The target is thioredoxin from Eubacteriales: MELVIKSDNFEEKVIKSSKPVLVDFWATWCGPCQMQGPVIEQLADEAKDFYVGKVNVDEEPDLQMRYGISSIPSLLIFNNGECVKTLVGFHTKEQILNEMSGIIK

The starting binder is a nanobody, numbered sequentially along its chain: QVQLQESGGGLVEAGGSLRLSCLGSGLYSSLRIVGWFRQAPGKEREFVASIRMSGGRTNYADSVKGRFTISRDNAKNTVYLQMSSLKPEDTAVYYCAGLGYSGSYVWGQGTQVTVSS

Computed backbone of the complex, before any changes:
Amino acid sequence: MELVIKSDNFEEKVIKSSKPVLVDFWATWCGPCQMQGPVIEQLADEAKDFYVGKVNVDEEPDLQMRYGISSIPSLLIFNNGECVKTLVGFHTKEQILNEMSGIIK
Amino acid sequence: QVQLQESGGGLVEAGGSLRLSCLGSGLYSSLRIVGWFRQAPGKEREFVASIRMSGGRTNYADSVKGRFTISRDNAKNTVYLQMSSLKPEDTAVYYCAGLGYSGSYVWGQGTQVTVSS
């Protein structure tokens, strides 16, 4: 189950996380985000070595601005409280897992 | 349409202070959040601070926490960045930015801040 990430839980769920966190920045009006959603849900169900979460940029402009999100979907990968990689646009499950494998090690 | 105009940049010695202003015009009330970014030569633009227009929640980059304070004056449609204990590493062009409900940024033209050692 993917985490619902908001400004008021971001510190706990992402920054202080003991595992890497993959965060999908999305909005309801974003067509490609609708394609990304099912991929993110599948990763959330299968992942053992990282957490998966979503930020709705319409509800969380603080997070959008803090991380300079200007194009969605954007997948941000956090490790040890820092954003270590940004994937702009739609990515397949395989592409995401490949990026995560380099970080989990 | 919204327009943002920065002012207050300049040359200052290390340890000194400056206050930047971001004056808004047009549909300024349509912005949900206003913030500051900065860009040093050869570097990517980075987040500095933000303030929500409703409720006034603030956020700061770790590199400026405790030294910079963002605030607003609703009567003047202005957001301020009070910079204190300035370091040479703070040298950059500072940009005001706003986000409305469309999720699109509005950017100011930038103001140069130079901190001499």

All structures here are modelled, so read every effect on binding as a prediction, not a measurement.

Which way does predicted affinity move with the binder mutations R32S/N59R? Sharply downward, so the starting sequence remains the working design. In CDR1, R32 hydrogen-bonds to the backbone of target D58 and rests against target P61, while binder N59 only grazes target D62. The variant cannot be placed reliably on the target, leaving the cause unclear.

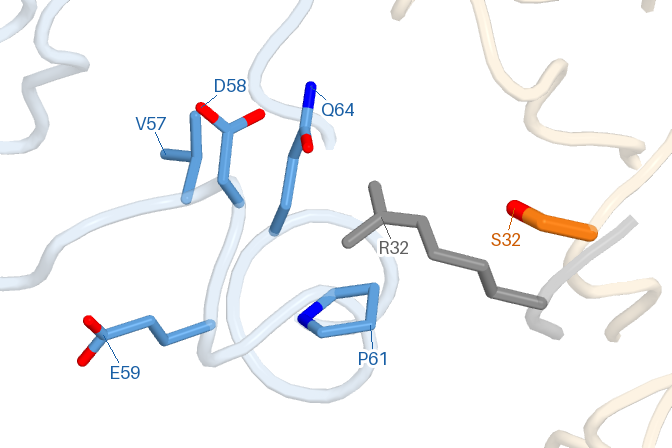
R32S beside target D58, P61 and Q64, with the old side chain gray, the new one orange and target residues blue. Only one of the repeated predictions is pictured each time, with dashes for its possible hydrogen bonds; some don't hold up in repeat predictions, and the text doesn't count them.

Is I33V/R57Y/A97W expected to favour binding? No, it is strongly unfavourable and is dropped. Binder I33 lies against target P61, D62 and M65, whereas R57 and A97 make only glancing contact. Again no dependable binding mode emerges. Tryptophan may be too large for the space beside target M65, but it is not tested alone.

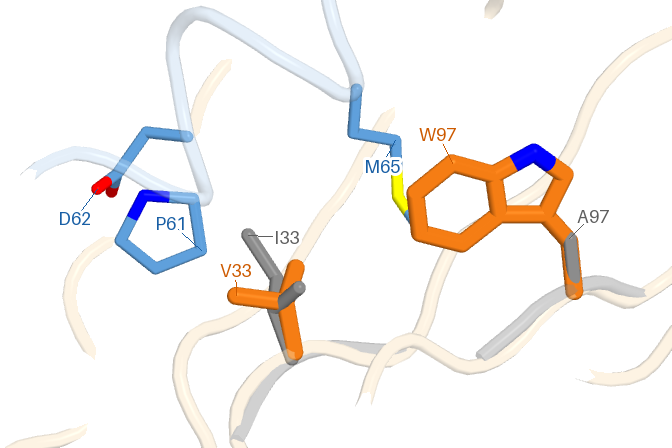
I33V and A97W, overlaid on the earlier design's pose, near target P61, D62 and M65.

How does S102F/G103S affect the modelled bound state? It is stabilised, and this becomes the working design. Both new CDR3 side chains pack against target W29, which S102 only brushed, and S103 hydrogen-bonds to target Q64, previously held by the glycine backbone. Covering the tryptophan's ring plausibly outweighs the contacts binder Y105 loses with target Q64 and M65.

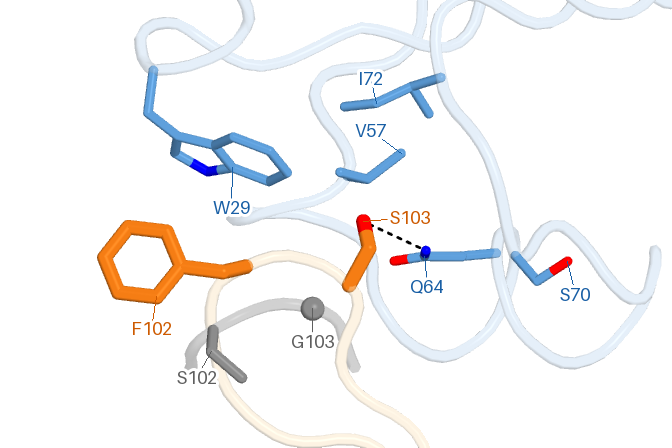
S102F and G103S with target W29, Q64 and S70.

What consequence does R32G have for predicted binding? Essentially none, and the working design keeps R32. Glycine gives up the contacts with target D58 and P61, but binder S103 gains a hydrogen bond to target D58 and binder L99 reaches target M65. These gains may compensate, making the arginine dispensable here.

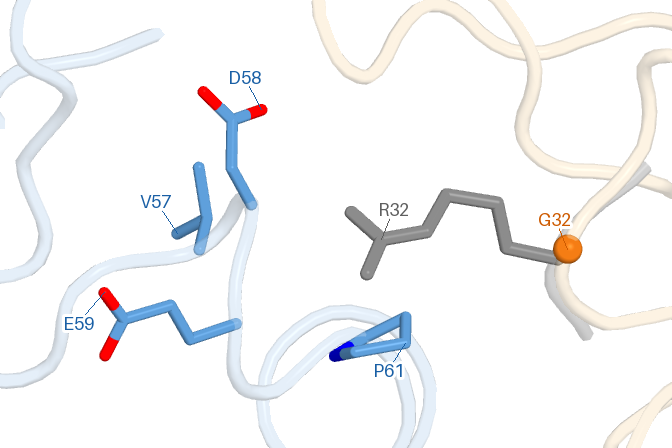
R32G next to target V57, D58 and P61.

Is G100L/F102G/Y105W predicted to strengthen or weaken binding? Neither, so it is not adopted. Binder position 100 stays clear of the target, and G102 loses the packing on target W29. W105 keeps the tyrosine's contacts with target I69 and S70 and adds M65 and G68. A gain at one CDR3 position may cancel a loss at another.

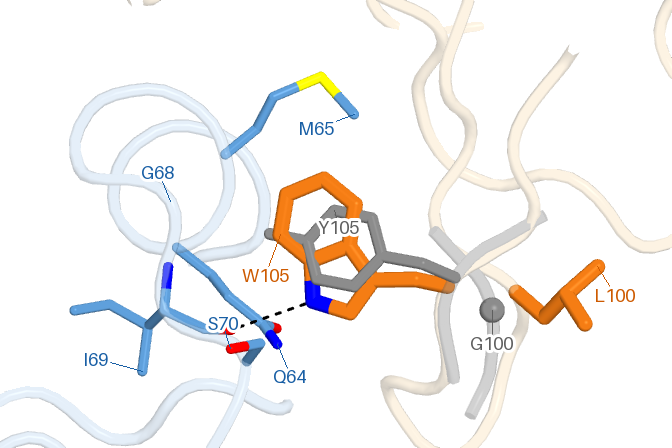
Y105W and G100L with target M65, G68, I69 and S70.

Any predicted binding penalty from S50L/R52Y? Yes, and the working design stands. In CDR2, R52 forms salt bridges with target E60 and D62, whereas tyrosine merely leans on D62. L50 adds target D62 to the serine's contact with M65, but framework F47 loses its hold on that methionine. Crowding or lost charge pairing could be responsible.

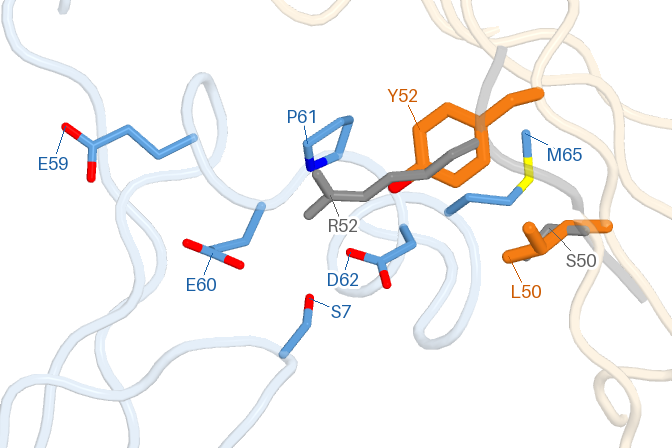
S50L and R52Y near target E60, P61, D62 and M65.

In which direction does Y105R take predicted affinity? Downward, so it is discarded. Arginine preserves the hydrogen bond to the backbone of target I69, but trades packing on target I69 and S70 for G68 alone. This stretch of the target seems to prefer a broad ring to a flexible, charged chain.

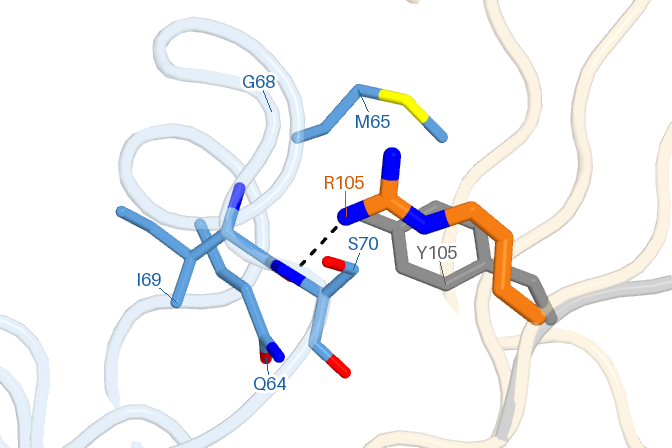
Y105R alongside target G68, I69 and S70.

Would I33A/V34M/F102D be a favourable change in the model? No, it is unfavourable and is left behind. Binder A33 retains target P61 and M65 but loses D62, and position 34 stays peripheral. D102 leaves target W29, as does neighbouring binder S103. A small, charged side chain is probably a poor partner for that ring.

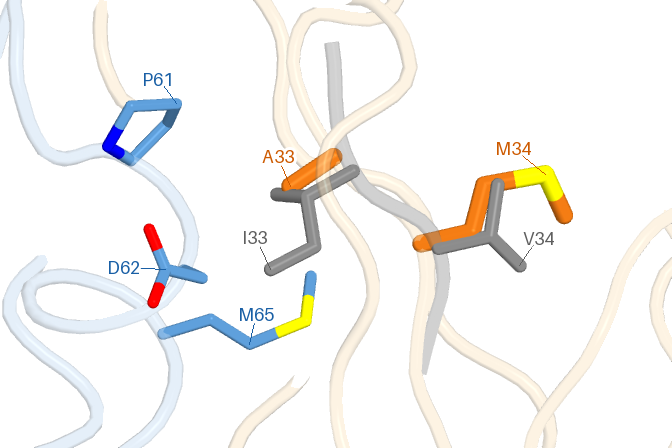
I33A and V34M by target P61, D62 and M65.

How would you characterise the predicted impact of R32A/S50T on the bound state? It is destabilised, and neither mutation is kept. Alanine loses the hydrogen bond to target D58. T50 still touches target M65, but binder F47 no longer does. Since R32G was tolerated, suspicion falls on the branched threonine, though the pair does not isolate it.

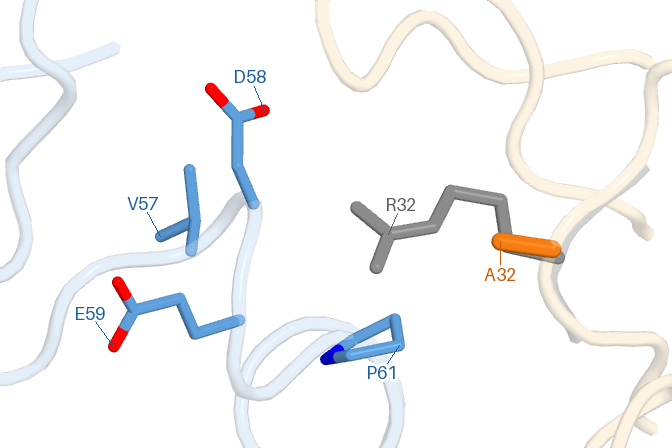
R32A opposite target D58 and P61.

What does I33A/V34M/S104Q do to predicted binding? It leaves it about the same, and the working design is unchanged. Binder A33 now packs only against target P61, M34 remains marginal, and position 104 has no lasting contact either way. The contrast with I33A/V34M/F102D points to F102D as the earlier liability, unless S104Q is compensating here.

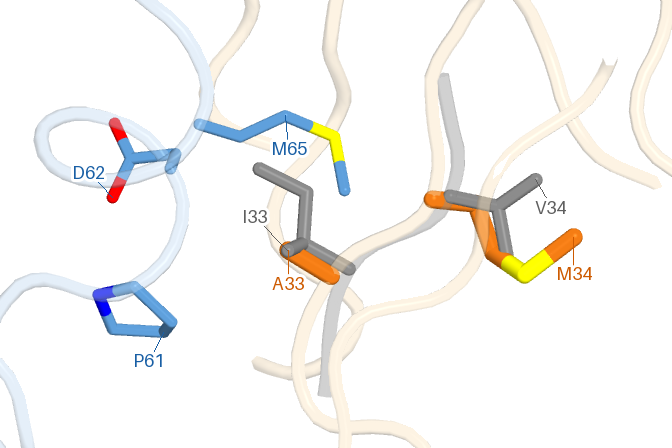
I33A and V34M with target P61, D62 and M65.

Should R32Y/S50V/F102M strengthen or weaken modelled binding? It weakens it greatly and is set aside. The mutations replace the binder's partners for target D58, M65 and W29 all at once. With no trustworthy model of the resulting complex, the loss cannot be traced to any one of them.

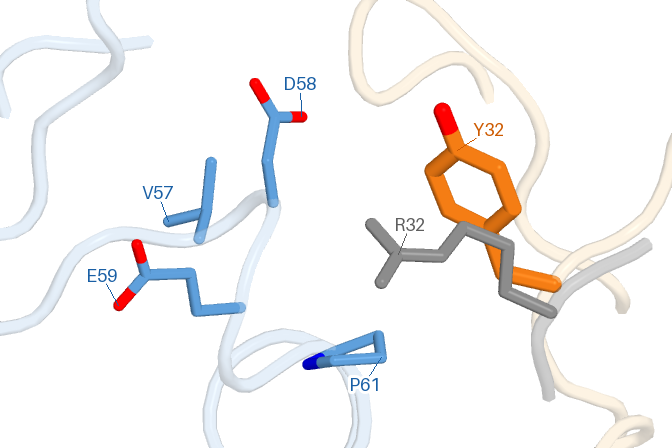
R32Y near target V57, D58 and P61.

Does L99W/S103A carry a predicted penalty? Yes, a large one, so both original residues stay. In CDR3, L99 packs against target P61 and Q64. Tryptophan abandons P61 while reaching target M65 and the I69 backbone. Binder A103 still touches target W29 but lacks the hydroxyl to bond with Q64. Either loss could matter more than the added contacts.

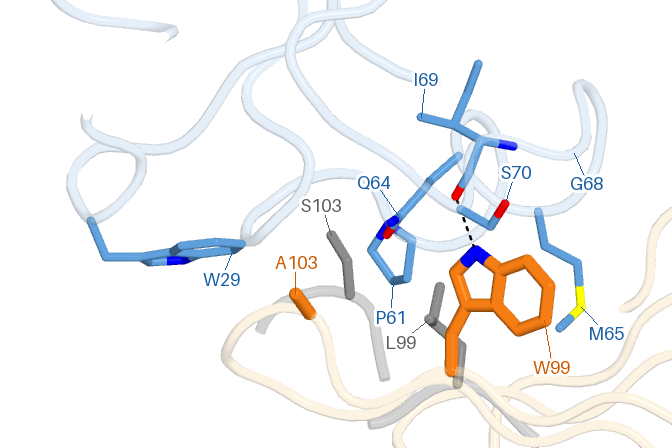
L99W and S103A among target W29, P61, Q64, M65 and I69.

Where does predicted affinity go with L99G? Far downward, and the working design retains leucine. Glycine loses the packing on target P61 and Q64. Binder S103 also slips off target W29, and binder Y105 shifts from target I69 to M65. The leucine appears both to fill space and to position the rest of CDR3.

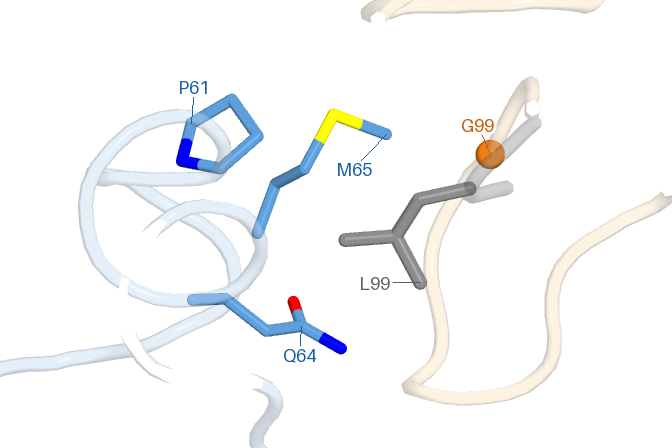
L99G facing target P61, Q64 and M65.

Is A97E predicted to be favourable? No, it is highly unfavourable and is rejected. Glutamate presses against target M65, which alanine only skims, while binder F47 and S50 lose that contact. It probably brings unwanted bulk and charge into a greasy pocket. A need for a small residue would also fit the round containing A97W.

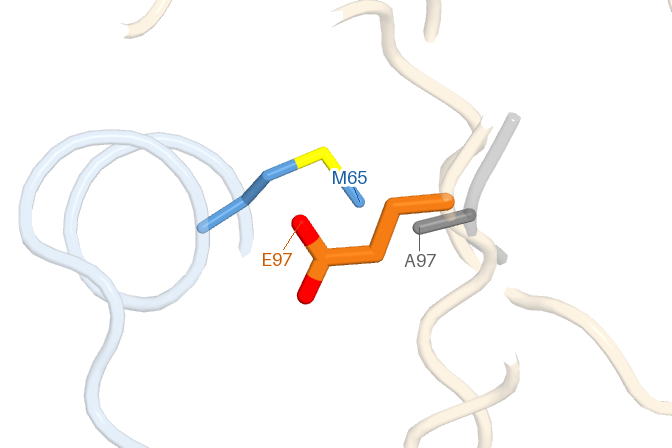
A97E beside target M65.

What is the impact of Y105W alone on the modelled bound state? It is stabilised, giving a new working design. Tryptophan keeps the hydrogen bond to the target I69 backbone and the packing on I69 and S70, and extends over target Q64, M65 and G68. The larger ring likely buries more surface, a benefit that G100L/F102G apparently masked earlier.

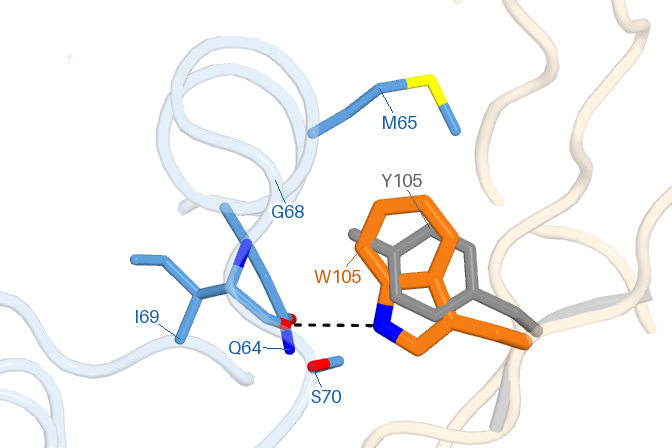
Y105W against target Q64, M65, G68, I69 and S70.

What follows for predicted binding from R57K/G98K? It becomes weaker, and the pair is not retained. In the working design, CDR2's R57 forms a salt bridge with target D8, but lysine only grazes target S7 and D62 despite having the same charge. Binder K98 adds no real contact, and binder S50 loses target M65. Either mutation could contribute.

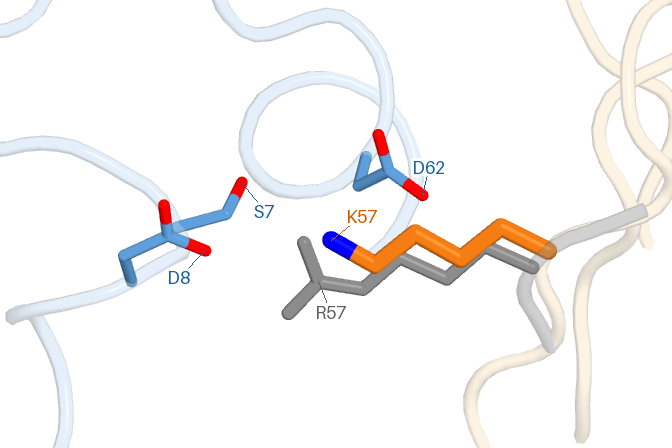
R57K near target S7, D8 and D62.

Is N59D/W105T expected to strengthen or weaken binding? To weaken it, so the working design holds. Binder D59 exchanges a hydrogen bond to target D62 for a salt bridge with target R66. T105 loses all of the tryptophan's contacts, from target Q64 to S70, and one new charge pair seems unable to replace them.

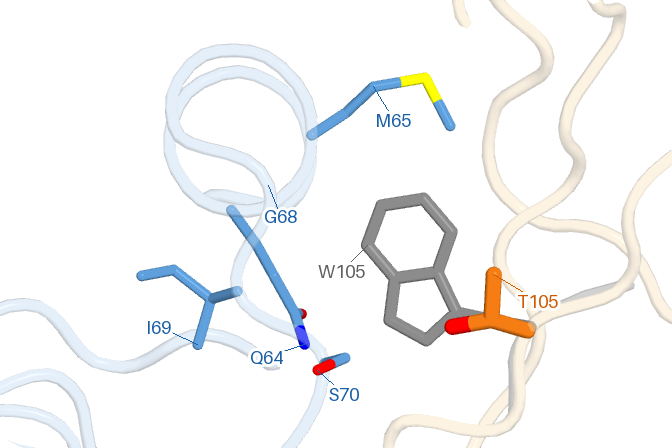
W105T with target Q64, M65, G68, I69 and S70.

Any predicted penalty from I33V/R52L/G55K? None; it brings a gain and becomes the working design. Binder V33 keeps target P61, D62 and M65, and K55 makes no lasting contact. L52 gives up the salt bridge to target D62 and the packing on P61 but still rests on D62. Binder R57 leaves target D8 to pair with D62 and hydrogen-bond to S7. That handover may help, although no mutation can be credited individually.

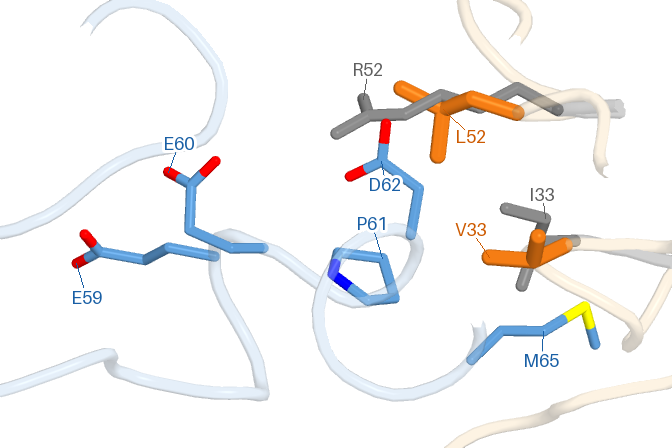
I33V and R52L by target P61, D62 and M65.

Which way does V33A/S103D move predicted affinity? Steeply downward, so it is not carried forward. Binder A33 keeps only target M65. D103 retains target W29 and Q64 and adds S71 and a hydrogen bond to the I72 backbone, so the contacts alone explain little. Alanine at 33 was tolerated in one earlier combination, which suggests a cost for burying aspartate's charge.

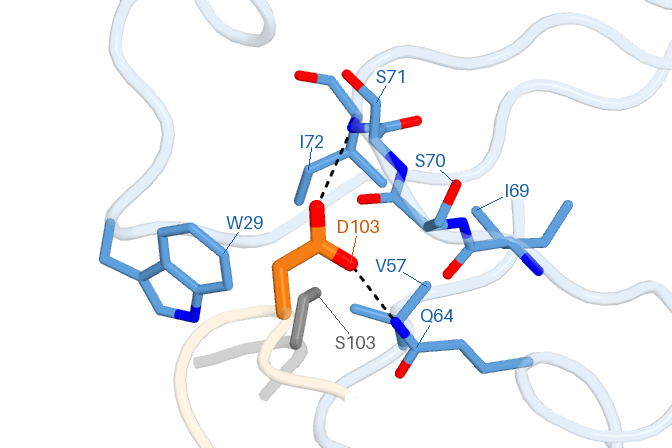
S103D among target W29, Q64, S71 and I72.

The best design overall combines S102F/G103S, Y105W and I33V/R52L/G55K, and is predicted to bind far better than the start: QVQLQESGGGLVEAGGSLRLSCLGSGLYSSLRVVGWFRQAPGKEREFVASILMSKGRTNYADSVKGRFTISRDNAKNTVYLQMSSLKPEDTAVYYCAGLGYFSSWVWGQGTQVTVSS

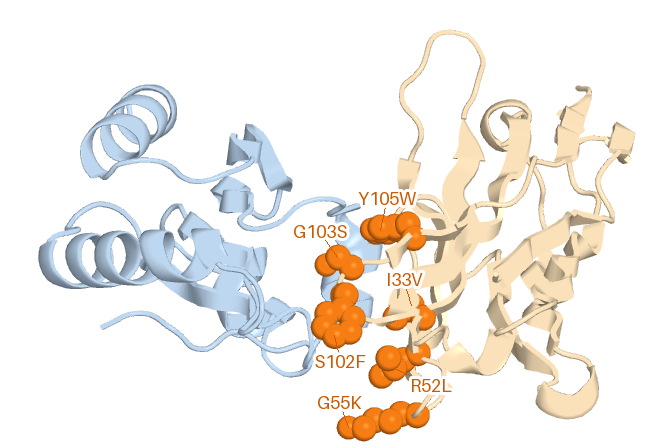
The final complex, with the target pale blue, the binder pale orange and side chains that differ from the start as orange spheres.

The predictions favour a binder that surrounds target M65 with nonpolar side chains: V33, framework F37 and F47, L99 and W105. Leucine at binder 99 also covers target P61 and Q64, and removing its side chain is very costly. Position 105 does best with a large aromatic ring that spans target G68 to S70 and hydrogen-bonds to the I69 backbone. Target W29 is well served by an aromatic residue at binder 102 and a small, neutral serine at 103, which also bonds to target Q64.

At the polar edge, the models favour binder R57 and N59 as partners for target D62, and with these present, position 52 can be leucine. Binder R32 reaches target D58 but appears optional. The predictions argue against bulk or charge at binder 97 and against arginine or a short side chain at 105. Less firmly, because these changes come only in combinations, they disfavour aspartate at 102 or 103, tryptophan at 99 and anything larger than serine at 50.